# Side-chain swaps in a minibinder against RimP

The target is RimP, a ribosome maturation factor from a Spirochaetaceae bacterium; the sequence may represent one domain. Its site comprises an exposed strand edge, an adjacent helix and flanking loops.

Target sequence: MTGETLEDRIFSQVEPIVEGSGMQLVDVRAQIVRDALRVHIVLFRDSGVGINDCAEIHRMVVPLLEAASPDRDLSIEVGSPGIERSIRLPREYRVFLGKGVRILSKSQAEWIGGIIDSCDENSVVVRSGEESTTIQYSDIQKARLDDSQEV

Starting 68-residue binder: QNKGRYFVIVIFHSEDGHYALVMYISFKDEEKAKKMDEFIEKYDFDKMSEEEAKKVLKEFREKFDKLR

Here is the predicted structure of the unmutated complex.
Amino acid sequence: MTGETLEDRIFSQVEPIVEGSGMQLVDVRAQIVRDALRVHIVLFRDSGVGINDCAEIHRMVVPLLEAASPDRDLSIEVGSPGIERSIRLPREYRVFLGKGVRILSKSQAEWIGGIIDSCDENSVVVRSGEESTTIQYSDIQKARLDDSQEV
Amino acid sequence: QNKGRYFVIVIFHSEDGHYALVMYISFKDEEKAKKMDEFIEKYDFDKMSEEEAKKVLKEFREKFDKLR
């Protein structure tokens, strides 16, 4: 509890709602900008996330956030990850197992493309054909989903 | 609208169905909500490409951030 960020608290509150609706919570971004609270919630499901799914989560989340910030202007976004989403956090690789990705390595200064084949606390394995590359999260400069890798 | 708050809802989904977004903004100040609504009412997202819509949404977010 001590040391939790606003994002961590919101993530913890929202995650059971998302999972109860049969989806996975990819990420929550939250920031206070000139006394307004802005929250962005990203949902994922293998079969896809549609507008009705976003609206369902939105309806359940709005009262919770309004109650938590009764005097702030609010912006609450609920959406799907988009096909070229930039991957921000290590946990996202587990959510996106089997999806195509491009990763820019800090140490190699090159893009590595393939399928997210496996991951653990420290690294992700990207497969391209019969070749696999293990990339430490600390060596990732940029990463984004790339469905062109899924051929 | 809810007593004590005024809100604007924006809904966007791509033609191919791979991207969806519901955005809700709310204010205690009705004039702020009117300004945001007037901005977004100029656009018909159903007639826009995903790229065009994302540009408008970026401007909308920037306007929300600056509206104090």

The binder's second strand pairs with target Leu74 to Ser80, and its second helix lies near target Arg38. All structures and binding outcomes here are predicted, not measured. Each trial modifies the incumbent, the best design so far. Residues belong to the binder unless marked as the target's.

## Trial 1

For Leu21Thr+Met23Tyr+Asp65Trp, the predicted change in binding is a large decrease. No reliable pose emerges. In the incumbent, Met23 lies against target Glu77 and Asp65 forms a salt bridge with target Arg38. Tryptophan cannot supply that charge, though any of the swaps could be responsible.

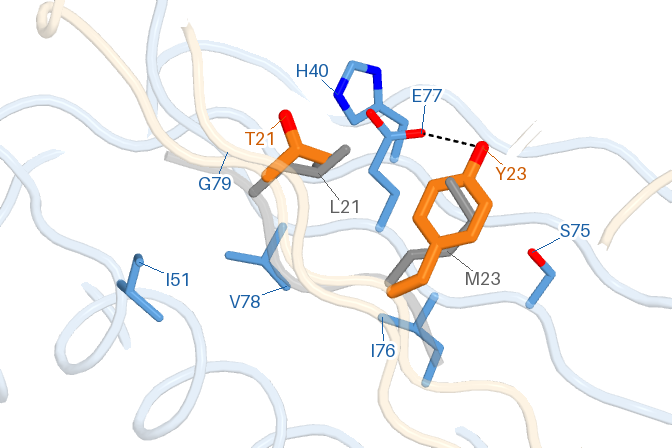
Leu21Thr and Met23Tyr near target His40 and Glu77, with old side chains gray, new ones orange and target residues blue. Throughout, dashed lines are the polar contacts of just the one model drawn; the text goes by what most predictions agree on, which may be fewer bonds.

## Trial 2

Modeling suggests that with Ile11Phe+Ala20Asp+Asp65Gln the binder loses much of its affinity. The complex cannot be placed with confidence. Ile11 and Ala20 both meet target Ile51 in the incumbent, so aspartate may bring charge into a nonpolar patch. Gln65 also forfeits the salt bridge.

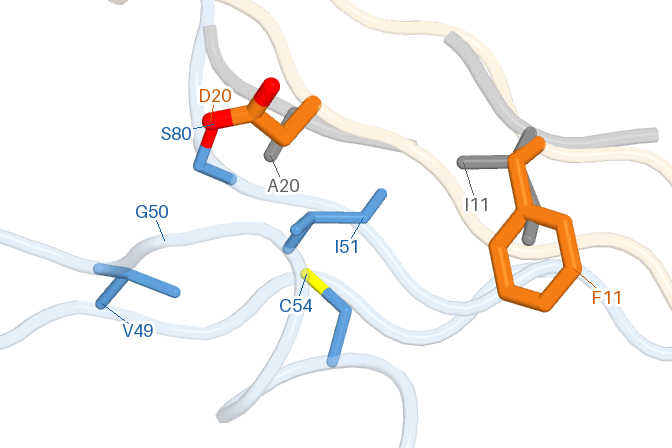
Ala20Asp and Ile11Phe near target Val49, Ile51 and Cys54.

## Trial 3

His13Glu+Leu21Met, placed in the incumbent, shifts predicted binding favorably. Glu13, in the first strand, keeps histidine's contact with target Ile51. Leu21 only grazed the target strand, whereas Met21 rests against target Glu77, perhaps because its unbranched chain reaches farther. Both swaps carry forward.

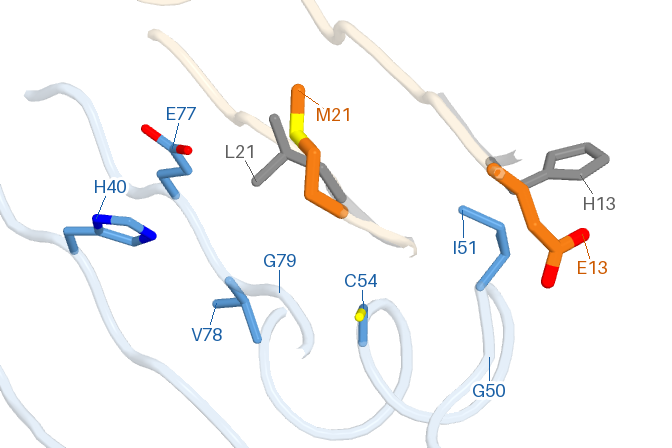
Leu21Met and His13Glu near target Ile51 and Glu77.

## Trial 4

With the incumbent as baseline, Glu13Ala+Lys32Arg+Phe64His sharply lowers predicted affinity. Ala13 still touches target Ile51, and Arg32 preserves the salt bridge to target Asp73. The clearest change is in the second helix: Phe64 covered target Ala36, Arg38 and Asp73 through Ser75, while the smaller, more polar histidine retains only target Ser75.

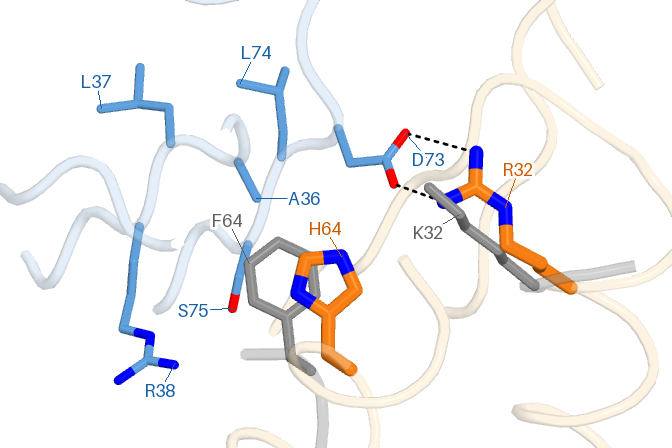
Phe64His and Lys32Arg near target Ala36, Arg38, Asp73 and Ser75.

## Trial 5

The Gly4Lys+Glu13Lys+Asp46Glu variant is predicted to bind far more loosely than the incumbent. It yields no dependable pose. Only position 13 had a steady contact, with target Ile51. Charge reversal there or lost loop flexibility at Gly4 might matter, but the contacts do not explain the result.

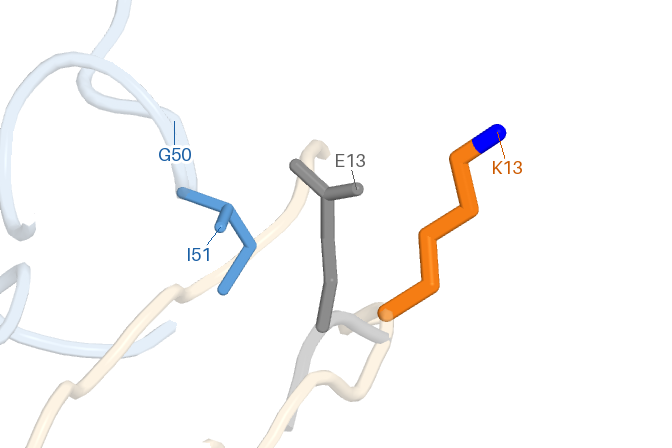
Glu13Lys near target Gly50 and Ile51, with the variant overlaid on the earlier pose.

## Trial 6

For Tyr19His+Tyr24His+Lys32Arg+Arg68Leu, the computed verdict is strongly unfavorable. His19 loosens the loop's contact with target Ser80 and Gly82. His24 still touches target Val62 but exchanges a hydrogen bond to target Glu66 for one to target His58. Arg32 keeps its salt bridge, while Leu68 loses those to target Asp35 and Asp73. The cost may be shared.

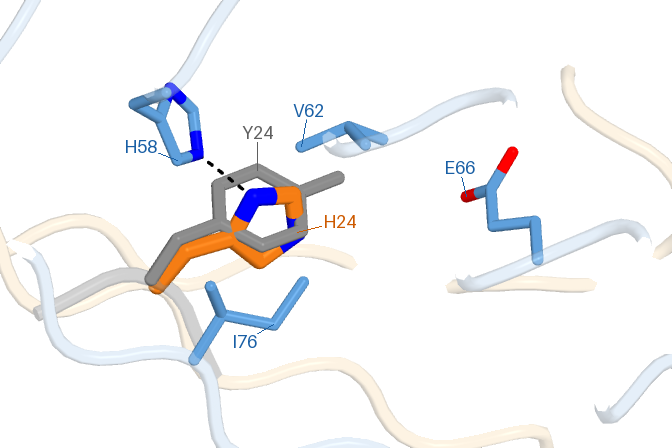
Tyr24His near target His58, Val62 and Glu66.

## Trial 7

Ala20Val+Tyr24Leu+Ile25Phe+Lys54Gln produces an increase in predicted binding. Val20 extends alanine's contacts to target Val49 and Cys54, plausibly filling the nonpolar patch better. Leu24 stays against target Val62 without tyrosine's hydrogen bond to target Glu66. Phe25 settles on target Ser75, which isoleucine only brushed, and position 54 remains peripheral. All four swaps enter the incumbent, their separate contributions unresolved.

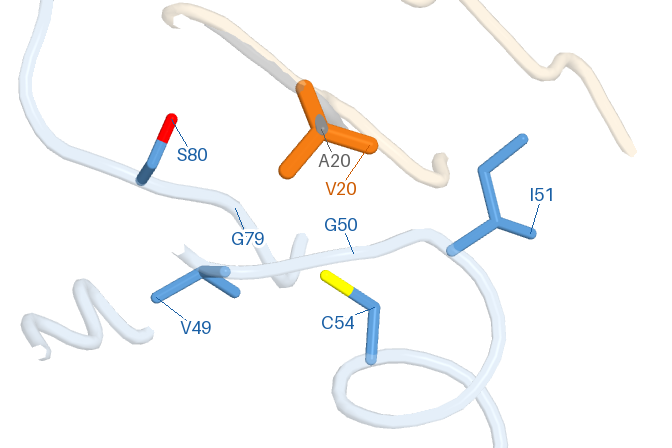
Ala20Val near target Val49, Ile51, Cys54 and Ser80.

## Trial 8

Modeling suggests that with Ser26Val+Phe27Met the binder roughly retains its affinity. Val26 preserves backbone pairing with target Leu74, an interaction that needs no particular side chain, and Met27 replaces phenylalanine against target Asp73. The incumbent is unchanged.

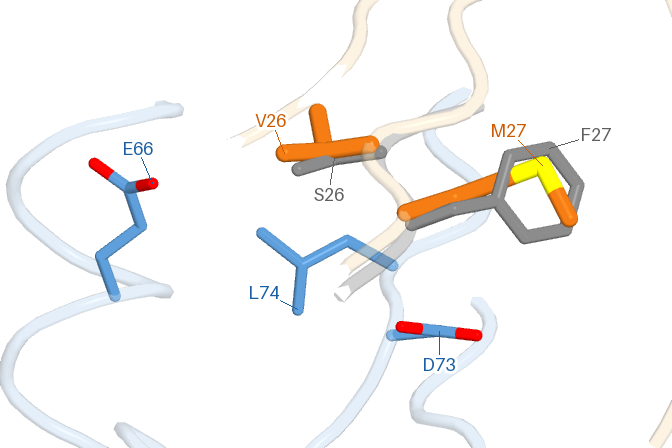
Ser26Val and Phe27Met near target Glu66, Asp73 and Leu74.

## Trial 9

Introduced into the incumbent, Phe7Asn+Phe25Asn+Phe27Asn+Lys28Glu shifts predicted binding far downward. No credible pose results. The swaps remove the rings lying on target Ser75 and Asp73 and add negative charge beside an acidic target loop. Replacing strand phenylalanines with asparagine may also destabilize the binder's fold.

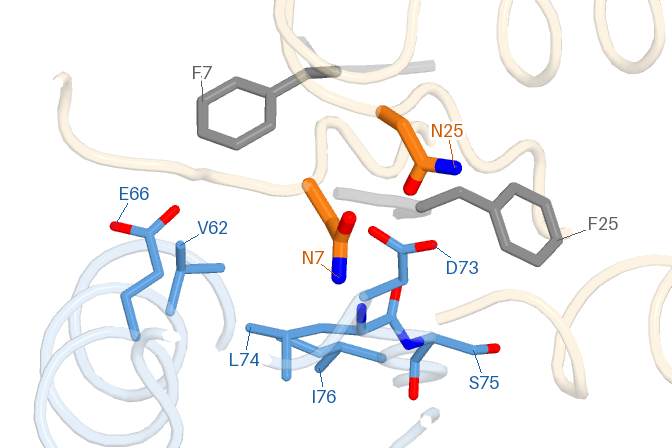
Phe7Asn and Phe25Asn near target Val62, Glu66 and Ser75, with the variant overlaid on the earlier pose.

## Trial 10

Relative to the incumbent, Tyr19Ile+Met21Glu+Met23Asp greatly lowers modeled affinity. Both methionines lay against target Glu77; their replacements put negative charges beside its carboxylate, making repulsion a likely cause. Ile19 also shifts the loop's contacts from target Pro81 toward target Ile83.

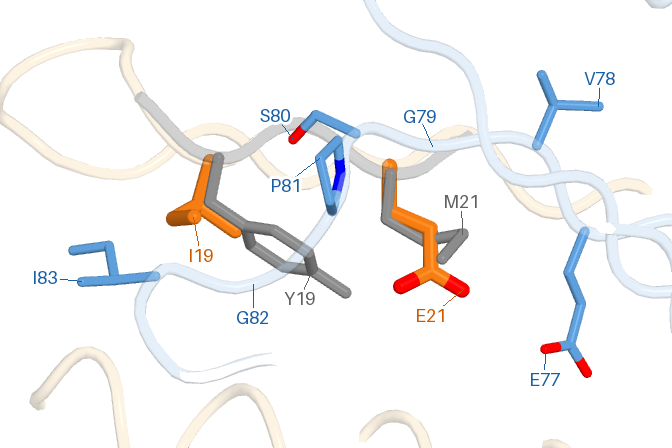
Met21Glu and Tyr19Ile near target Glu77, Pro81, Gly82 and Ile83.

## Trial 11

Phe7Leu+Lys32Thr+Glu50Lys+Phe64Tyr is predicted to give a much looser binder. Thr32 loses the salt bridge to target Asp73, Lys50 loses the hydrogen bond to the target Ile83 backbone, and Leu7 makes no steady contact. Tyr64 merely grazes target Ser75, suggesting that phenylalanine's niche accommodates a hydroxyl poorly.

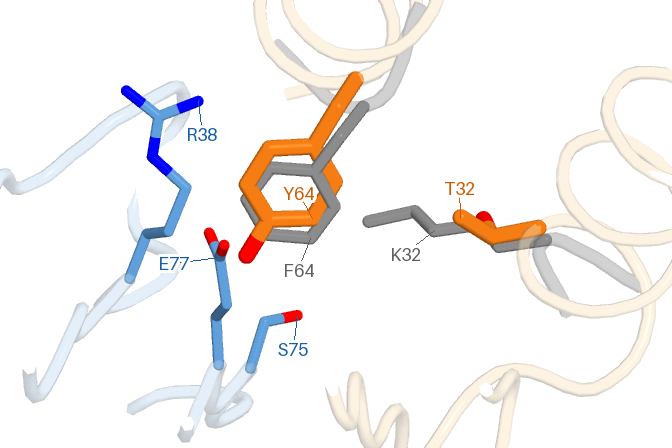
Phe64Tyr and Lys32Thr with target Arg38, Ser75 and Glu77, the old binder overlaid on the new pose.

## Trial 12

The computed assessment of Tyr43Phe+Leu57Gln+Arg68Gln is favorable. Gln57 adds a hydrogen bond to target Glu77 where leucine made no steady contact. Arg68 sat near the like-charged target Arg34; neutral Gln68 instead touches target Ala36 and hydrogen-bonds to target Asp73. Either change could help, while position 43 stays outside the interface. All three swaps are kept.

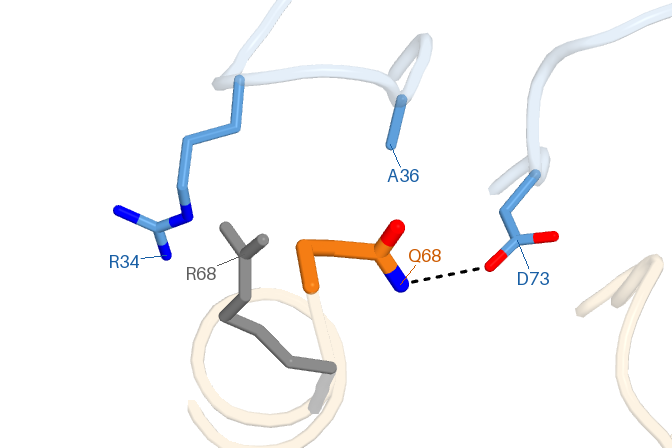
Arg68Gln near target Arg34, Ala36 and Asp73.

## Trial 13

With Val20Lys+Phe25Val+Glu50Gln+Asp65Ser, predicted binding shows a large decrease. The pose shifts. Lys20 loses the nonpolar patch and backbone pairing with target Ser80, consistent with a long, charged side chain fitting poorly there. Val25 moves from target Ser75 to target Glu77, Gln50 nearly leaves target Ile83, and Ser65 lacks the salt bridge to target Arg38.

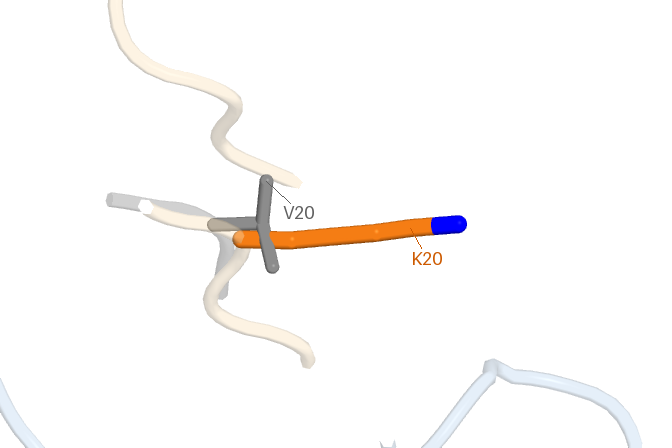
Val20Lys, with the old binder overlaid on the new pose and no target residue close enough to draw.

## Trial 14

Modeling suggests that Phe12Glu+Leu24Asn costs the binder much of its affinity. Polar Asn24 keeps backbone pairing with target Ile76 but loses leucine's contact with target Val62, and Arg5 loses its salt bridge to target Glu66. Position 12 has no steady target contact, so any effect there may act through the fold.

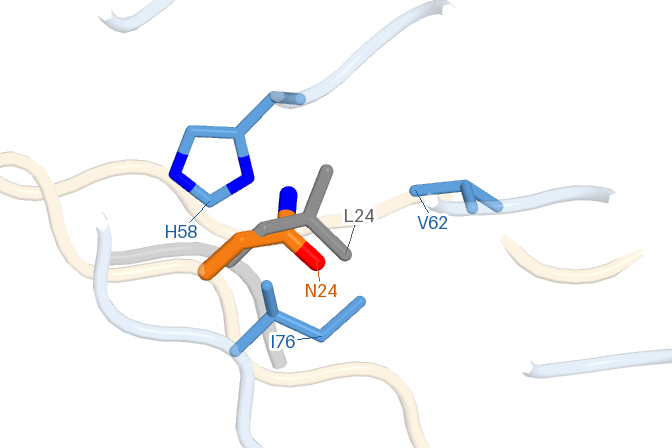
Leu24Asn near target His58, Val62 and Ile76.

## Trial 15

Phe7Tyr+Met21Gln+Phe25Ser+Arg61Gln, applied to the incumbent, shifts predicted binding very unfavorably. Tyr7 gains a hydrogen bond to target Glu66, but Gln21 and Ser25 only skim the target strand, and Gln61 loses the salt bridge to target Glu77. These losses apparently outweigh the added bond.

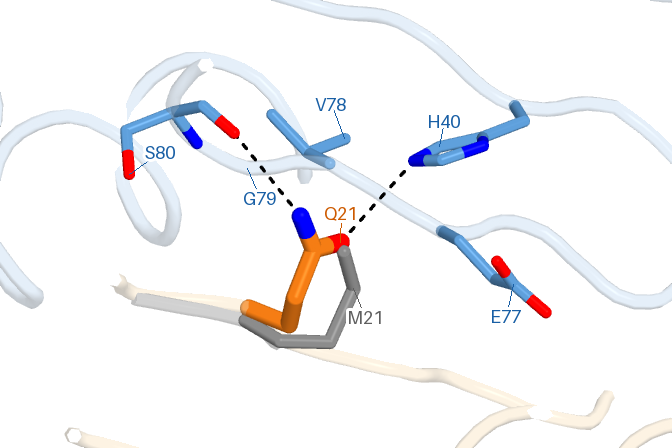
Met21Gln near target His40, Glu77 and Val78.

## Trial 16

Against the incumbent baseline, Phe7Ile+His18Tyr+Ser26Ala+Arg61Leu steeply lowers predicted affinity. Ile7 loses contact with target Glu66, and Ala26 lacks the hydroxyl that bonded to it. Tyr18 moves from target Ile83 to target Gly48. Leu61 cannot form the salt bridge to target Glu77, a loss shared with trial 15.

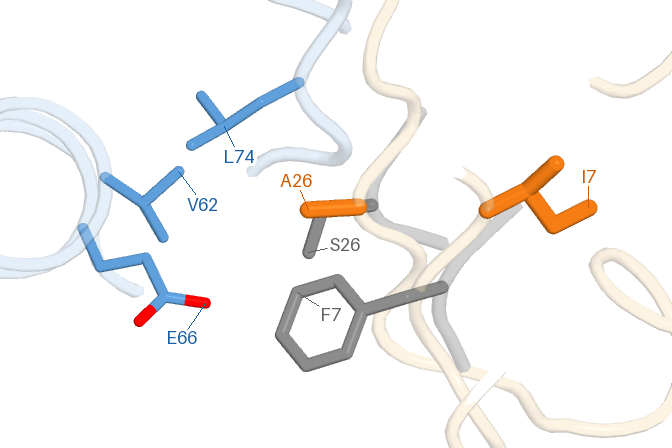
Ser26Ala and Phe7Ile near target Val62, Glu66 and Leu74.

## Trial 17

Val22Asn+Lys32Thr is predicted to bind more loosely than the incumbent. Asn22 keeps backbone pairing with target Val78 and hydrogen-bonds to target His58, but gives up valine's contact with target Cys54. Thr32 again loses its link to target Asp73. This drop is milder than in trial 11, suggesting that Lys32Thr was not the whole cause there.

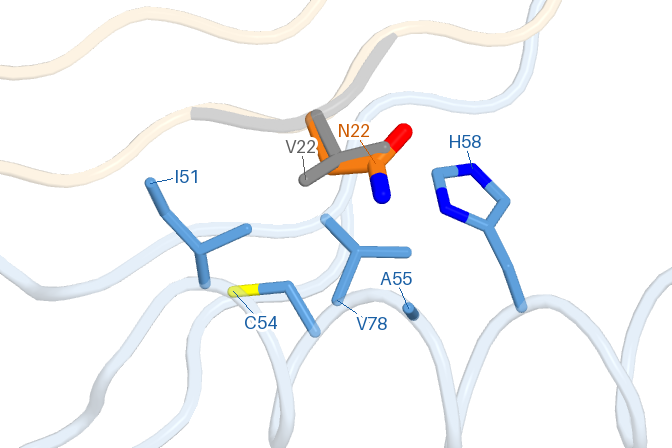
Val22Asn near target Cys54, His58 and Val78.

## Final design and target preferences

The best design comes from trial 12 and combines the swaps of trials 3, 7 and 12. Its interface is confidently modeled, and its predicted binding is far better than that of the start.

Final sequence: QNKGRYFVIVIFESEDGHYVMVMLFSFKDEEKAKKMDEFIEKFDFDKMSEEEAQKVQKEFREKFDKLQ

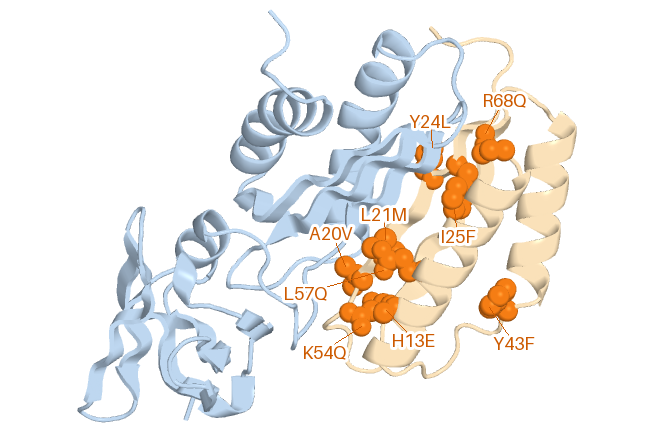
The final complex, with the target pale blue, the binder pale orange and side chains that differ from the start as orange spheres.

Because swaps came in groups, preferences at individual positions are inferences. The predictions favor a strand whose backbone pairs through positions 20, 22, 24 and 26 with target Ser80, Val78, Ile76 and Leu74. Nonpolar side chains suit the face toward the target helix: Val20 near target Ile51, Val22 near target Cys54 and Leu24 against target Val62. On the other face, methionines at 21 and 23 and phenylalanine at 25 cover target Glu77 and Ser75, while Phe64 spans the adjoining surface. Positions 26 and 27 tolerate valine and methionine together.

Around this core, the predictions favor complementary charges: Arg5 with target Glu66, Lys32 with target Asp73, Arg61 with target Glu77 and Asp65 with target Arg38. Glutamines at 57 and 68 add hydrogen bonds. The changes to avoid are charge at position 20, acids beside target Glu77, polar replacements for the nonpolar strand residues, and histidine or tyrosine in place of Phe64.